# A nanobody against MoaE, substitution by substitution

The target is MoaE, a molybdenum cofactor biosynthesis protein from Ferroplasmaceae.

Target sequence, possibly one domain of the protein: MIKIQNDPINIEDIQREIKDDYSGADVIFLGTVRKTDESKKNIKALYYESYDAMAEKSINKIIDDAKKMYDINKVCVIQRKGYVRLNEISIGIGVSSFHRKDAFMACEYIIDKIKELPPIWKKDIYDDGTEEWKSEL

Starting nanobody: ELQLVESGGGLVQAGGSLTVSCAASGFTSSSDAEGWSRQAPGKERELVAAINRRDFKIYADTVKGRFTISRDNAKNTLYLQMNSLKPEDTAMYYCAKFVLRGGRLYDYWGQGTQVTVSG

This is the structural model for those sequences.
């Protein structure tokens, strides 16, 4: 399941989507909004924008590639769009598999590719009132 | 001024091939993402194919294996090669570029080129 949504991410939705009778491992990754970035400015919030149709297709291709490389059963990706506040979840990824190693490896592969490939843009909103669009996630 | 101009549309018989192109002017570098969408009468605009800065390509399921997206960065031109055309491919085809400029995200769209598949 792939979603790009304005509403907050519910971890239980991810757990439900990856539930599988033949899986012995679930791995869930949560990207969260941290207080500071490499610039050491204080982050108040992030703002995500996407070209949703292309982003969904891109994430689906990333998942298909992960399924070719790793022995995994179900995958869930929920990406926030719009305003995401400090400590909120910006992206949630769930992977279920027969053995834990494949779930860990696939989950890492998926998040790395999502940050690189889909047309999803992130704007940092700082406490001092300045804003900065990142060219990539 | 930044502009996108599509060309290469026309009337073609089912099973035929057509290339549409999108010439970009005023752009100094590659966009963050670019692609083709289409809109048939009475239907919503749908993504057909897209390509990112790193040459990662995606296709709609309805065109996969028949269409190929490509670009020539030296000419600032985006292409869509359409093979094995079907009547359901009849639509207005639009190119788009998504560009981050001056801290703001912009989307640019062309006026479209009509592709009509008969038979």
């Amino acid at each position: 399941m792939i979603k790009i949504q304005n509403d907050p991410i519910n971890i239980e939705d991810i757990q439900r989507e990856i539930k599988d009778d033949y899986s012995g491992a679930d791995v869930i990754f949560l990207g969260t909004v941290r207080k500071t970035d490499e610039s050491k400015k204080n982050i108040k919030a992030l703002y995500y924008e996407s070209y949703d149709a292309m982003a969904e297709k891109s994430i689906n291709k990333i998942i298909d590639d992960a399924k070719k490389m790793y022995d995994i059963n179900k995958v869930c990706v929920i990406q926030r769009k719009g305003y995401v506040r400090l400590n909120e979840i910006s992206i949630g990824i769930g992977v279920s598999s027969f053995h834990r190693k494949d779930a860990f490896m696939a989950c890492e592969y998926i998040i790395d590719k999502i940050k690189e490939l889909p047309p999803i843009w992130k704007k940092d909103i700082y406490d001092d009132g300045t804003e900065e669009w990142k060219s990539e996630l | 001024e930044l502009q996108l101009v599509e060309s290469g549309g026309g009337l073609v018989q089912a099973g035929g091939s057509l290339t549409v192109s999108c010439a970009a002017s005023g752009f100094t570098s590659s966009s963050d993402a670019e692609g083709w969408s289409r809109q048939a009468p009475g239907k919503e605009r749908e993504l057909v194919a897209a390509i990112n800065r790193r040459d990662f390509k995606i296709y709609a399921d309805t065109v996969k294996g028949r269409f190929t997206i490509s670009r020539d960065n030296a000419k600032n031109t985006l292409y869509l090669q359409m093979n094995s055309l079907k009547p359901e491919d009849t639509a207005m085809y639009y190119c788009a570029k998504f560009v981050l400029r001056g801290g703001r995200l912009y989307d640019y769209w062309g006026q479209g080129t009509q592709v009509t598949v008969s038979g």

The site on the target includes a helical stretch bearing M54, K57, S58, K61 and I62, helical residues E116 and L117, and loop residues Y51, P118 and P119. Strands contribute E49, I120, W121 and W133.

All structures and all effects of sequence changes described here come from computer prediction, not measurement. Numbering is sequential along each chain and follows no antibody scheme. Substitutions are always in the binder, and target residues are labelled as such. Each trial modifies the best design so far and is compared with it, and only improvements are carried forward.

## The binding loops: CDR1, CDR2 and CDR3

Trial 1, F98Y+L105V in CDR3, leaves predicted binding about the same. It adds a hydroxyl to an aromatic ring and shortens an aliphatic side chain. Neither the start nor the variant can be placed reliably on the target, so there are no contacts to interpret.

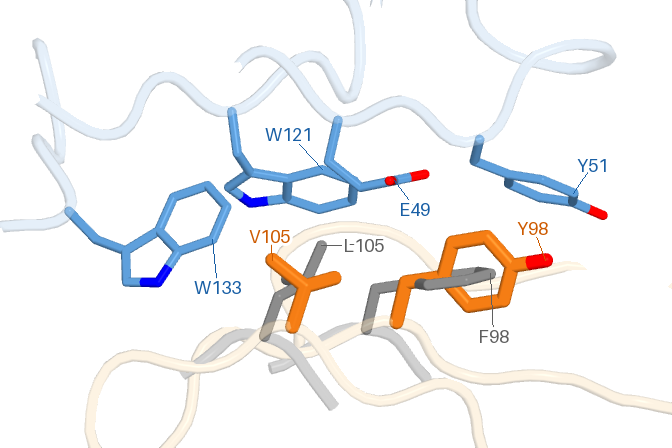
F98Y+L105V is shown near target E49, Y51, W121 and W133, with old side chains gray, new ones orange and target residues blue. In every panel, a dashed line is a polar contact in that particular model; some don't hold up in repeat predictions, and the text doesn't count them.

Trial 2, I58D in CDR2, is predicted to weaken binding. A hydrophobic side chain becomes a charged one, but the binding geometry is uncertain both before and after, so contacts cannot explain the decline.

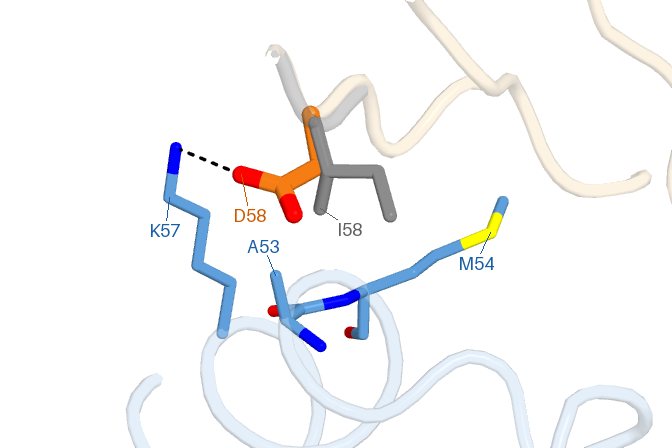
I58D beside target A53, M54 and K57, with the old binder laid onto the new pose.

Trial 3, A33W in CDR1, gives a far better predicted binder. The nanobody now takes up a defined position, with W33 resting against target M54, P118 and P119. The broad indole ring plausibly covers a nonpolar patch that alanine's methyl group cannot. A33W is carried forward.

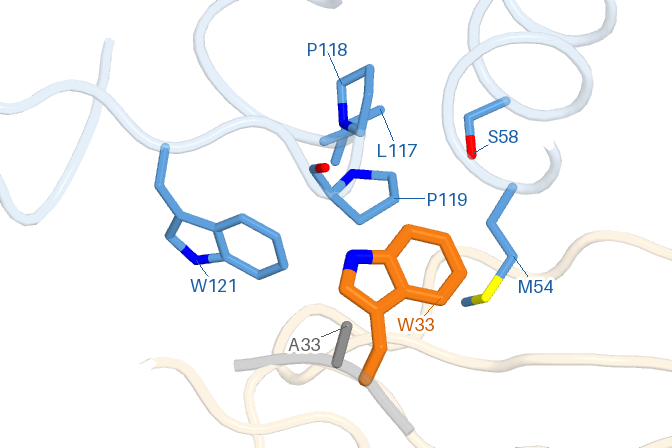
A33W among target M54, L117, P118, P119 and W121.

## CDR1 and CDR2 along the helices and prolines

Trial 4, D32P+I58D, underperforms by a wide margin in silico. Beforehand, D32 in CDR1 lies against target W121 and hydrogen-bonds to it, while I58 sits on target M54, K57 and S58. The variant has no dependable placement. Proline may distort the loop, or aspartate may be costly to bury against the helix; the trial cannot separate the two.

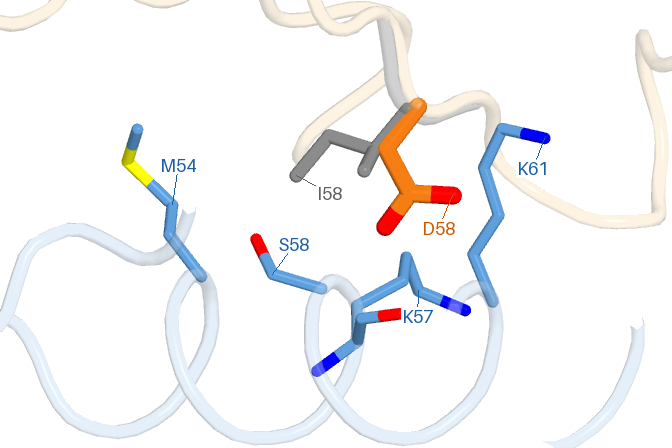
I58D beside target M54, K57, S58 and K61, with the variant laid onto the earlier design's pose.

Trial 5, W33T, is expected to give a much weaker binder. Without the ring that covers target M54, P118 and P119, the binding geometry becomes uncertain again. Both threonine and alanine fall far short of tryptophan, suggesting that this position needs a large nonpolar surface.

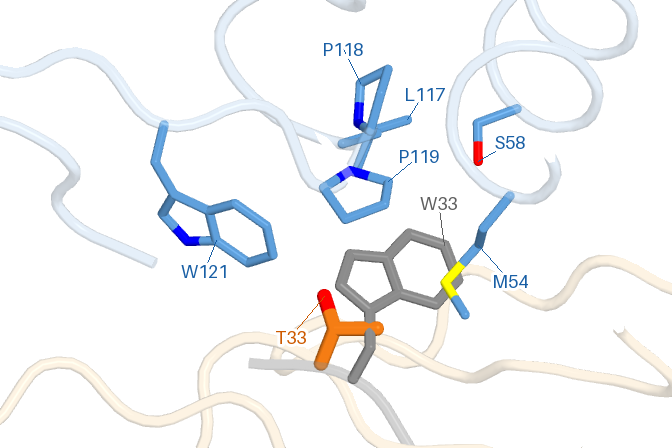
W33T among target M54, L117, P118, P119 and W121.

Trial 6, N52T in CDR2, is predicted to weaken binding sharply. N52 hydrogen-bonds to the backbone of target L117, whereas the variant cannot be positioned with confidence. Threonine is also polar, but its shorter, branched side chain probably cannot reproduce the amide's reach and direction.

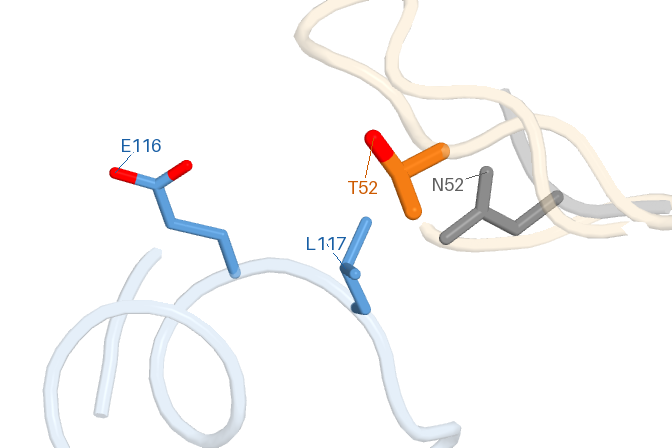
N52T next to target E116 and L117.

Trial 7, F56L+L100P, yields a far poorer predicted binder. F56 in CDR2 nestles among target S58, K61, I62 and L117, and L100 in CDR3 leans on target W121 and W133. After the substitutions, no reliable arrangement emerges. Leucine may fill the first patch less well, and proline may bend CDR3 away from the tryptophans, but neither effect is isolated.

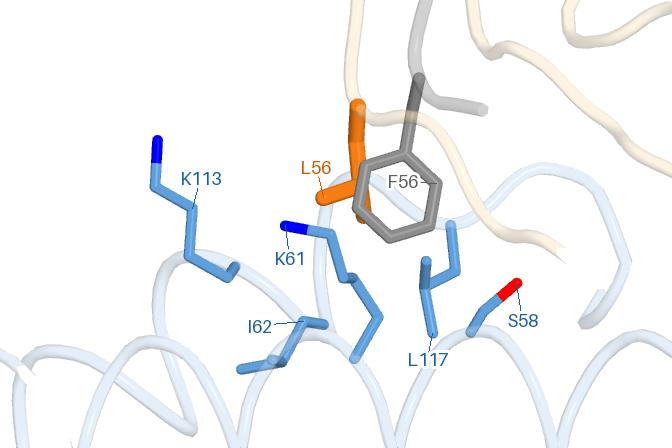
F56L among target S58, K61, I62, K113 and L117.

Trial 8, S31K in CDR1, is predicted to strengthen binding. Neither serine nor lysine holds a consistent target contact here. Elsewhere, binder framework residue D61 gains a salt bridge with target K57, and binder D107 in CDR3 gains a hydrogen bond to target Y51. The benefit may therefore be indirect, through how the nanobody sits. S31K joins A33W in the best design so far.

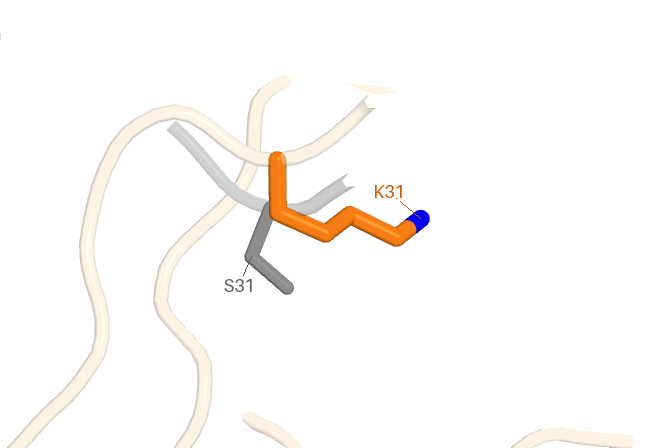
S31K, with no target residue close enough to be drawn.

Trial 9, N52S, underperforms in silico. The hydrogen bond to the backbone of target L117 disappears, and serine finds no lasting contact in its place. As with threonine, a short hydroxyl side chain seems unable to stand in for asparagine.

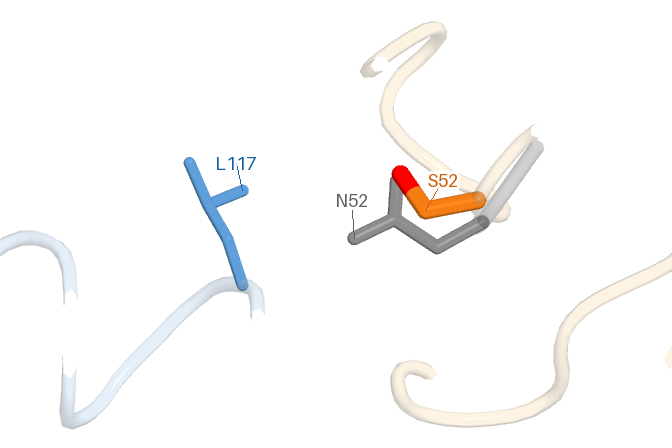
N52S next to target L117.

## CDR3 and the edges of the interface

Trial 10, L105M+Y106F in CDR3, gives a poorer predicted binder. M105 retains leucine's packing against target E49, Y51 and W121 and adds target S50, but F106 loses the backbone hydrogen bond that Y106 makes to target Y51. Since that bond uses the binder's main chain, its loss suggests a shift in the loop, which either substitution could cause.

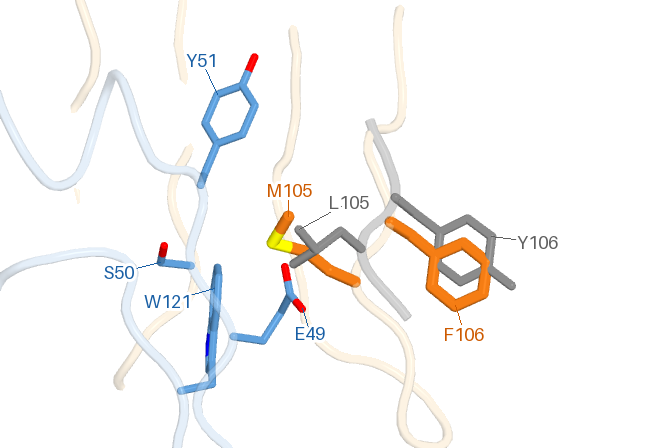
L105M+Y106F beside target E49, S50, Y51 and W121.

Trial 11, K57R in CDR2, performs about equally in silico. Lysine and arginine are both positive, and each only grazes target K61. The salt bridge between binder D61 and target K57 is lost without evident cost, suggesting that it is dispensable. The binder keeps K57.

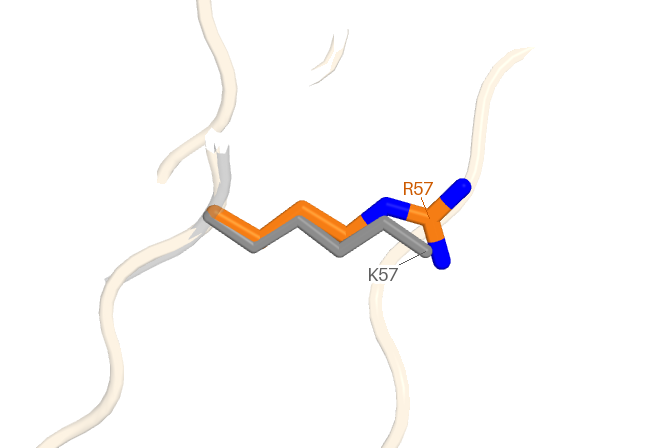
K57R, with no target residue near enough to be drawn.

Trial 12, D32L+F56P, is predicted to weaken binding greatly. In the best design so far, D32 no longer has a persistent target contact, while F56 still lies against target S58, K61, I62 and L117. The variant's placement is unresolved. Trading that ring for a backbone-constraining proline is a plausible cause, although D32L may contribute.

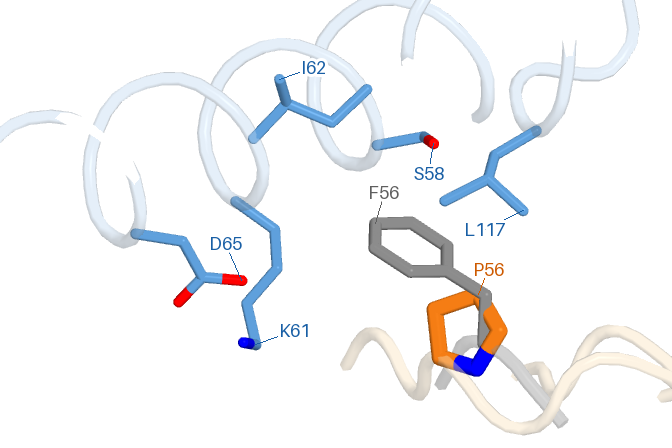
F56P among target S58, K61, I62, D65 and L117.

Trial 13, D32E, is expected to produce a weaker binder. Glutamate keeps the charge and adds a methylene, brushing target W121 and S135 where aspartate has no regular partner. Meanwhile, binder D107 loses its hydrogen bond to target Y51. The extra length may unsettle the fit for little gain.

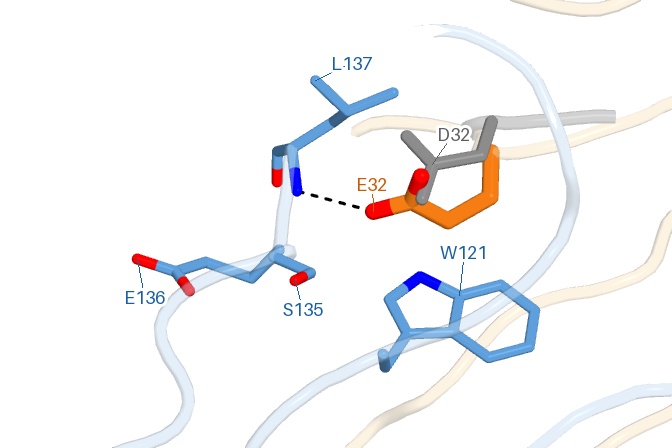
D32E near target W121, S135, E136 and L137.

## CDR2 and its neighbors at the helical surface

Trial 14, R54L+Y106R, outperforms the best design so far in silico. In CDR2, L54 gives up arginine's salt bridge with target E116 but still rests against target E116 and L117. R106 preserves the backbone hydrogen bond to target Y51, and binder L105 gains contact with target S50. Exposed salt bridges often contribute little because water competes for both charges, so nonpolar packing may suffice at binder position 54. Neither substitution can be credited alone, and both are carried forward.

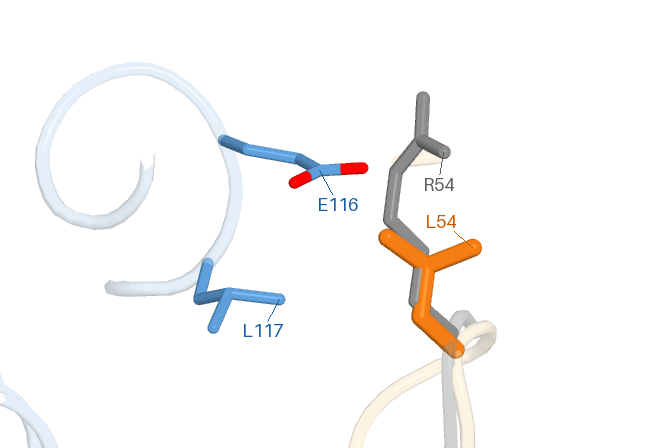
R54L next to target E116 and L117.

Trial 15, F56V+V99I, makes a far poorer predicted binder. V56 still reaches target K61 and L117 but loses phenylalanine's contacts with target S58 and I62. Binder W33 also exchanges its contact with target P118 for one with target S58. In CDR3, I99 keeps valine's backbone hydrogen bond to target Y51. The pattern suggests that valine underfills the space F56 occupies, though V99I cannot be ruled out.

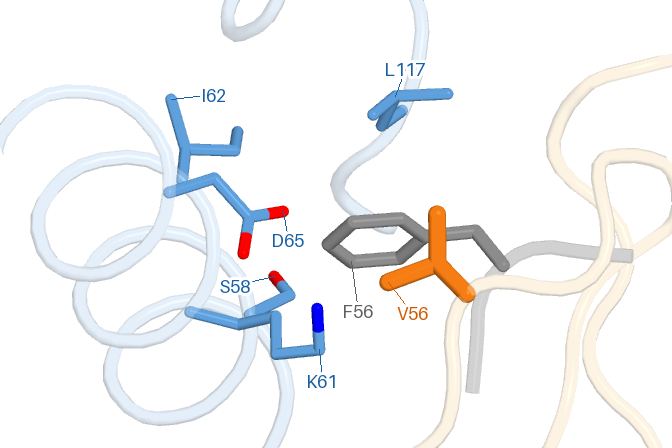
F56V among target S58, K61, I62, D65 and L117.

Trial 16, W33S+K57Y, underperforms severely in silico. It removes the indole covering target M54, P118 and P119, along with a lysine that only skims target K61, and no trustworthy binding geometry remains. The alanine and threonine results make W33S the likelier cause, but K57Y is not tested alone.

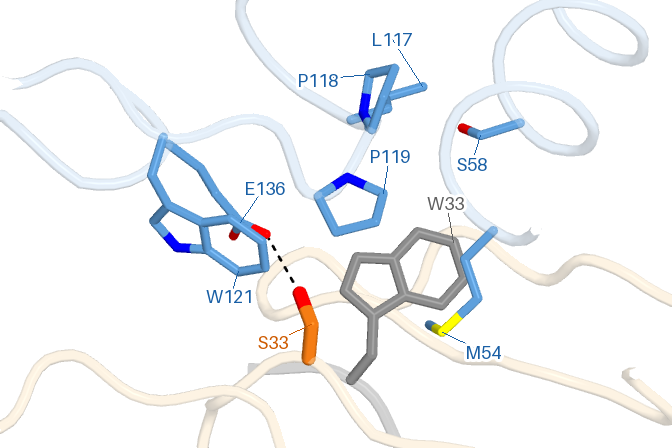
W33S among target M54, L117, P118, P119 and W121.

Trial 17, I58L, leaves expected binding essentially unchanged. Leucine covers target M54, K57 and S58 as isoleucine does, and also reaches target K61. Either hydrophobic isomer appears to suit this surface, and the added contact brings no clear benefit. I58 stays.

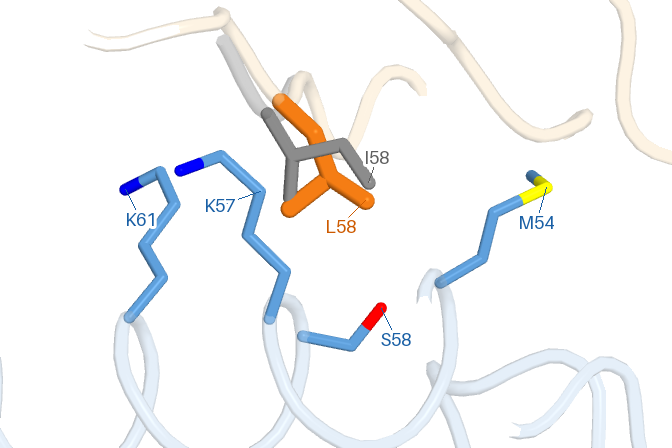
I58L beside target M54, K57, S58 and K61.

## The whole interface

The best design overall comes from trial 14 and carries S31K+A33W+R54L+Y106R. It is a far better predicted binder than the start, and its interface is modelled with confidence.

Final nanobody: ELQLVESGGGLVQAGGSLTVSCAASGFTSSKDWEGWSRQAPGKERELVAAINRLDFKIYADTVKGRFTISRDNAKNTLYLQMNSLKPEDTAMYYCAKFVLRGGRLRDYWGQGTQVTVSG

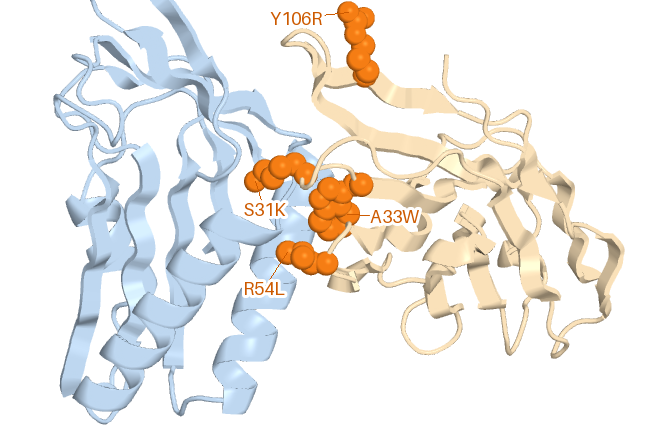
The final complex, with the target pale blue, the binder pale orange and side chains that differ from the start as orange spheres.

The predictions favor, most clearly, tryptophan at binder position 33 over target M54, P118 and P119, and asparagine at binder position 52 to reach the backbone of target L117. Along the target's helical surface they favor isoleucine or leucine at binder position 58 and phenylalanine at 56, although every replacement of F56 comes paired with another substitution. Binder framework residue L47 adds packing against target M54.

CDR3 supplies the other side of the modelled interface. Its hydrophobic F98, L100 and L105 together cover a surface that includes target Y51, W121 and W133. Binder D107 and the backbones of binder V99 and R106 hydrogen-bond to target Y51. In CDR1, lysine is favored at position 31, and in the final complex it lies against target W121 and hydrogen-bonds to the backbone of target I120. Binder L54 and R106 are favored as a pair.

In the binder, the predictions argue against small residues at 33, serine or threonine at 52, aspartate at 58 and glutamate at 32. Paired substitutions also caution against smaller side chains at 56, proline at 32, 56 or 100, and L105M+Y106F. Overall, they favor preserving aromatic and aliphatic packing and well-placed hydrogen bonds over preserving salt bridges.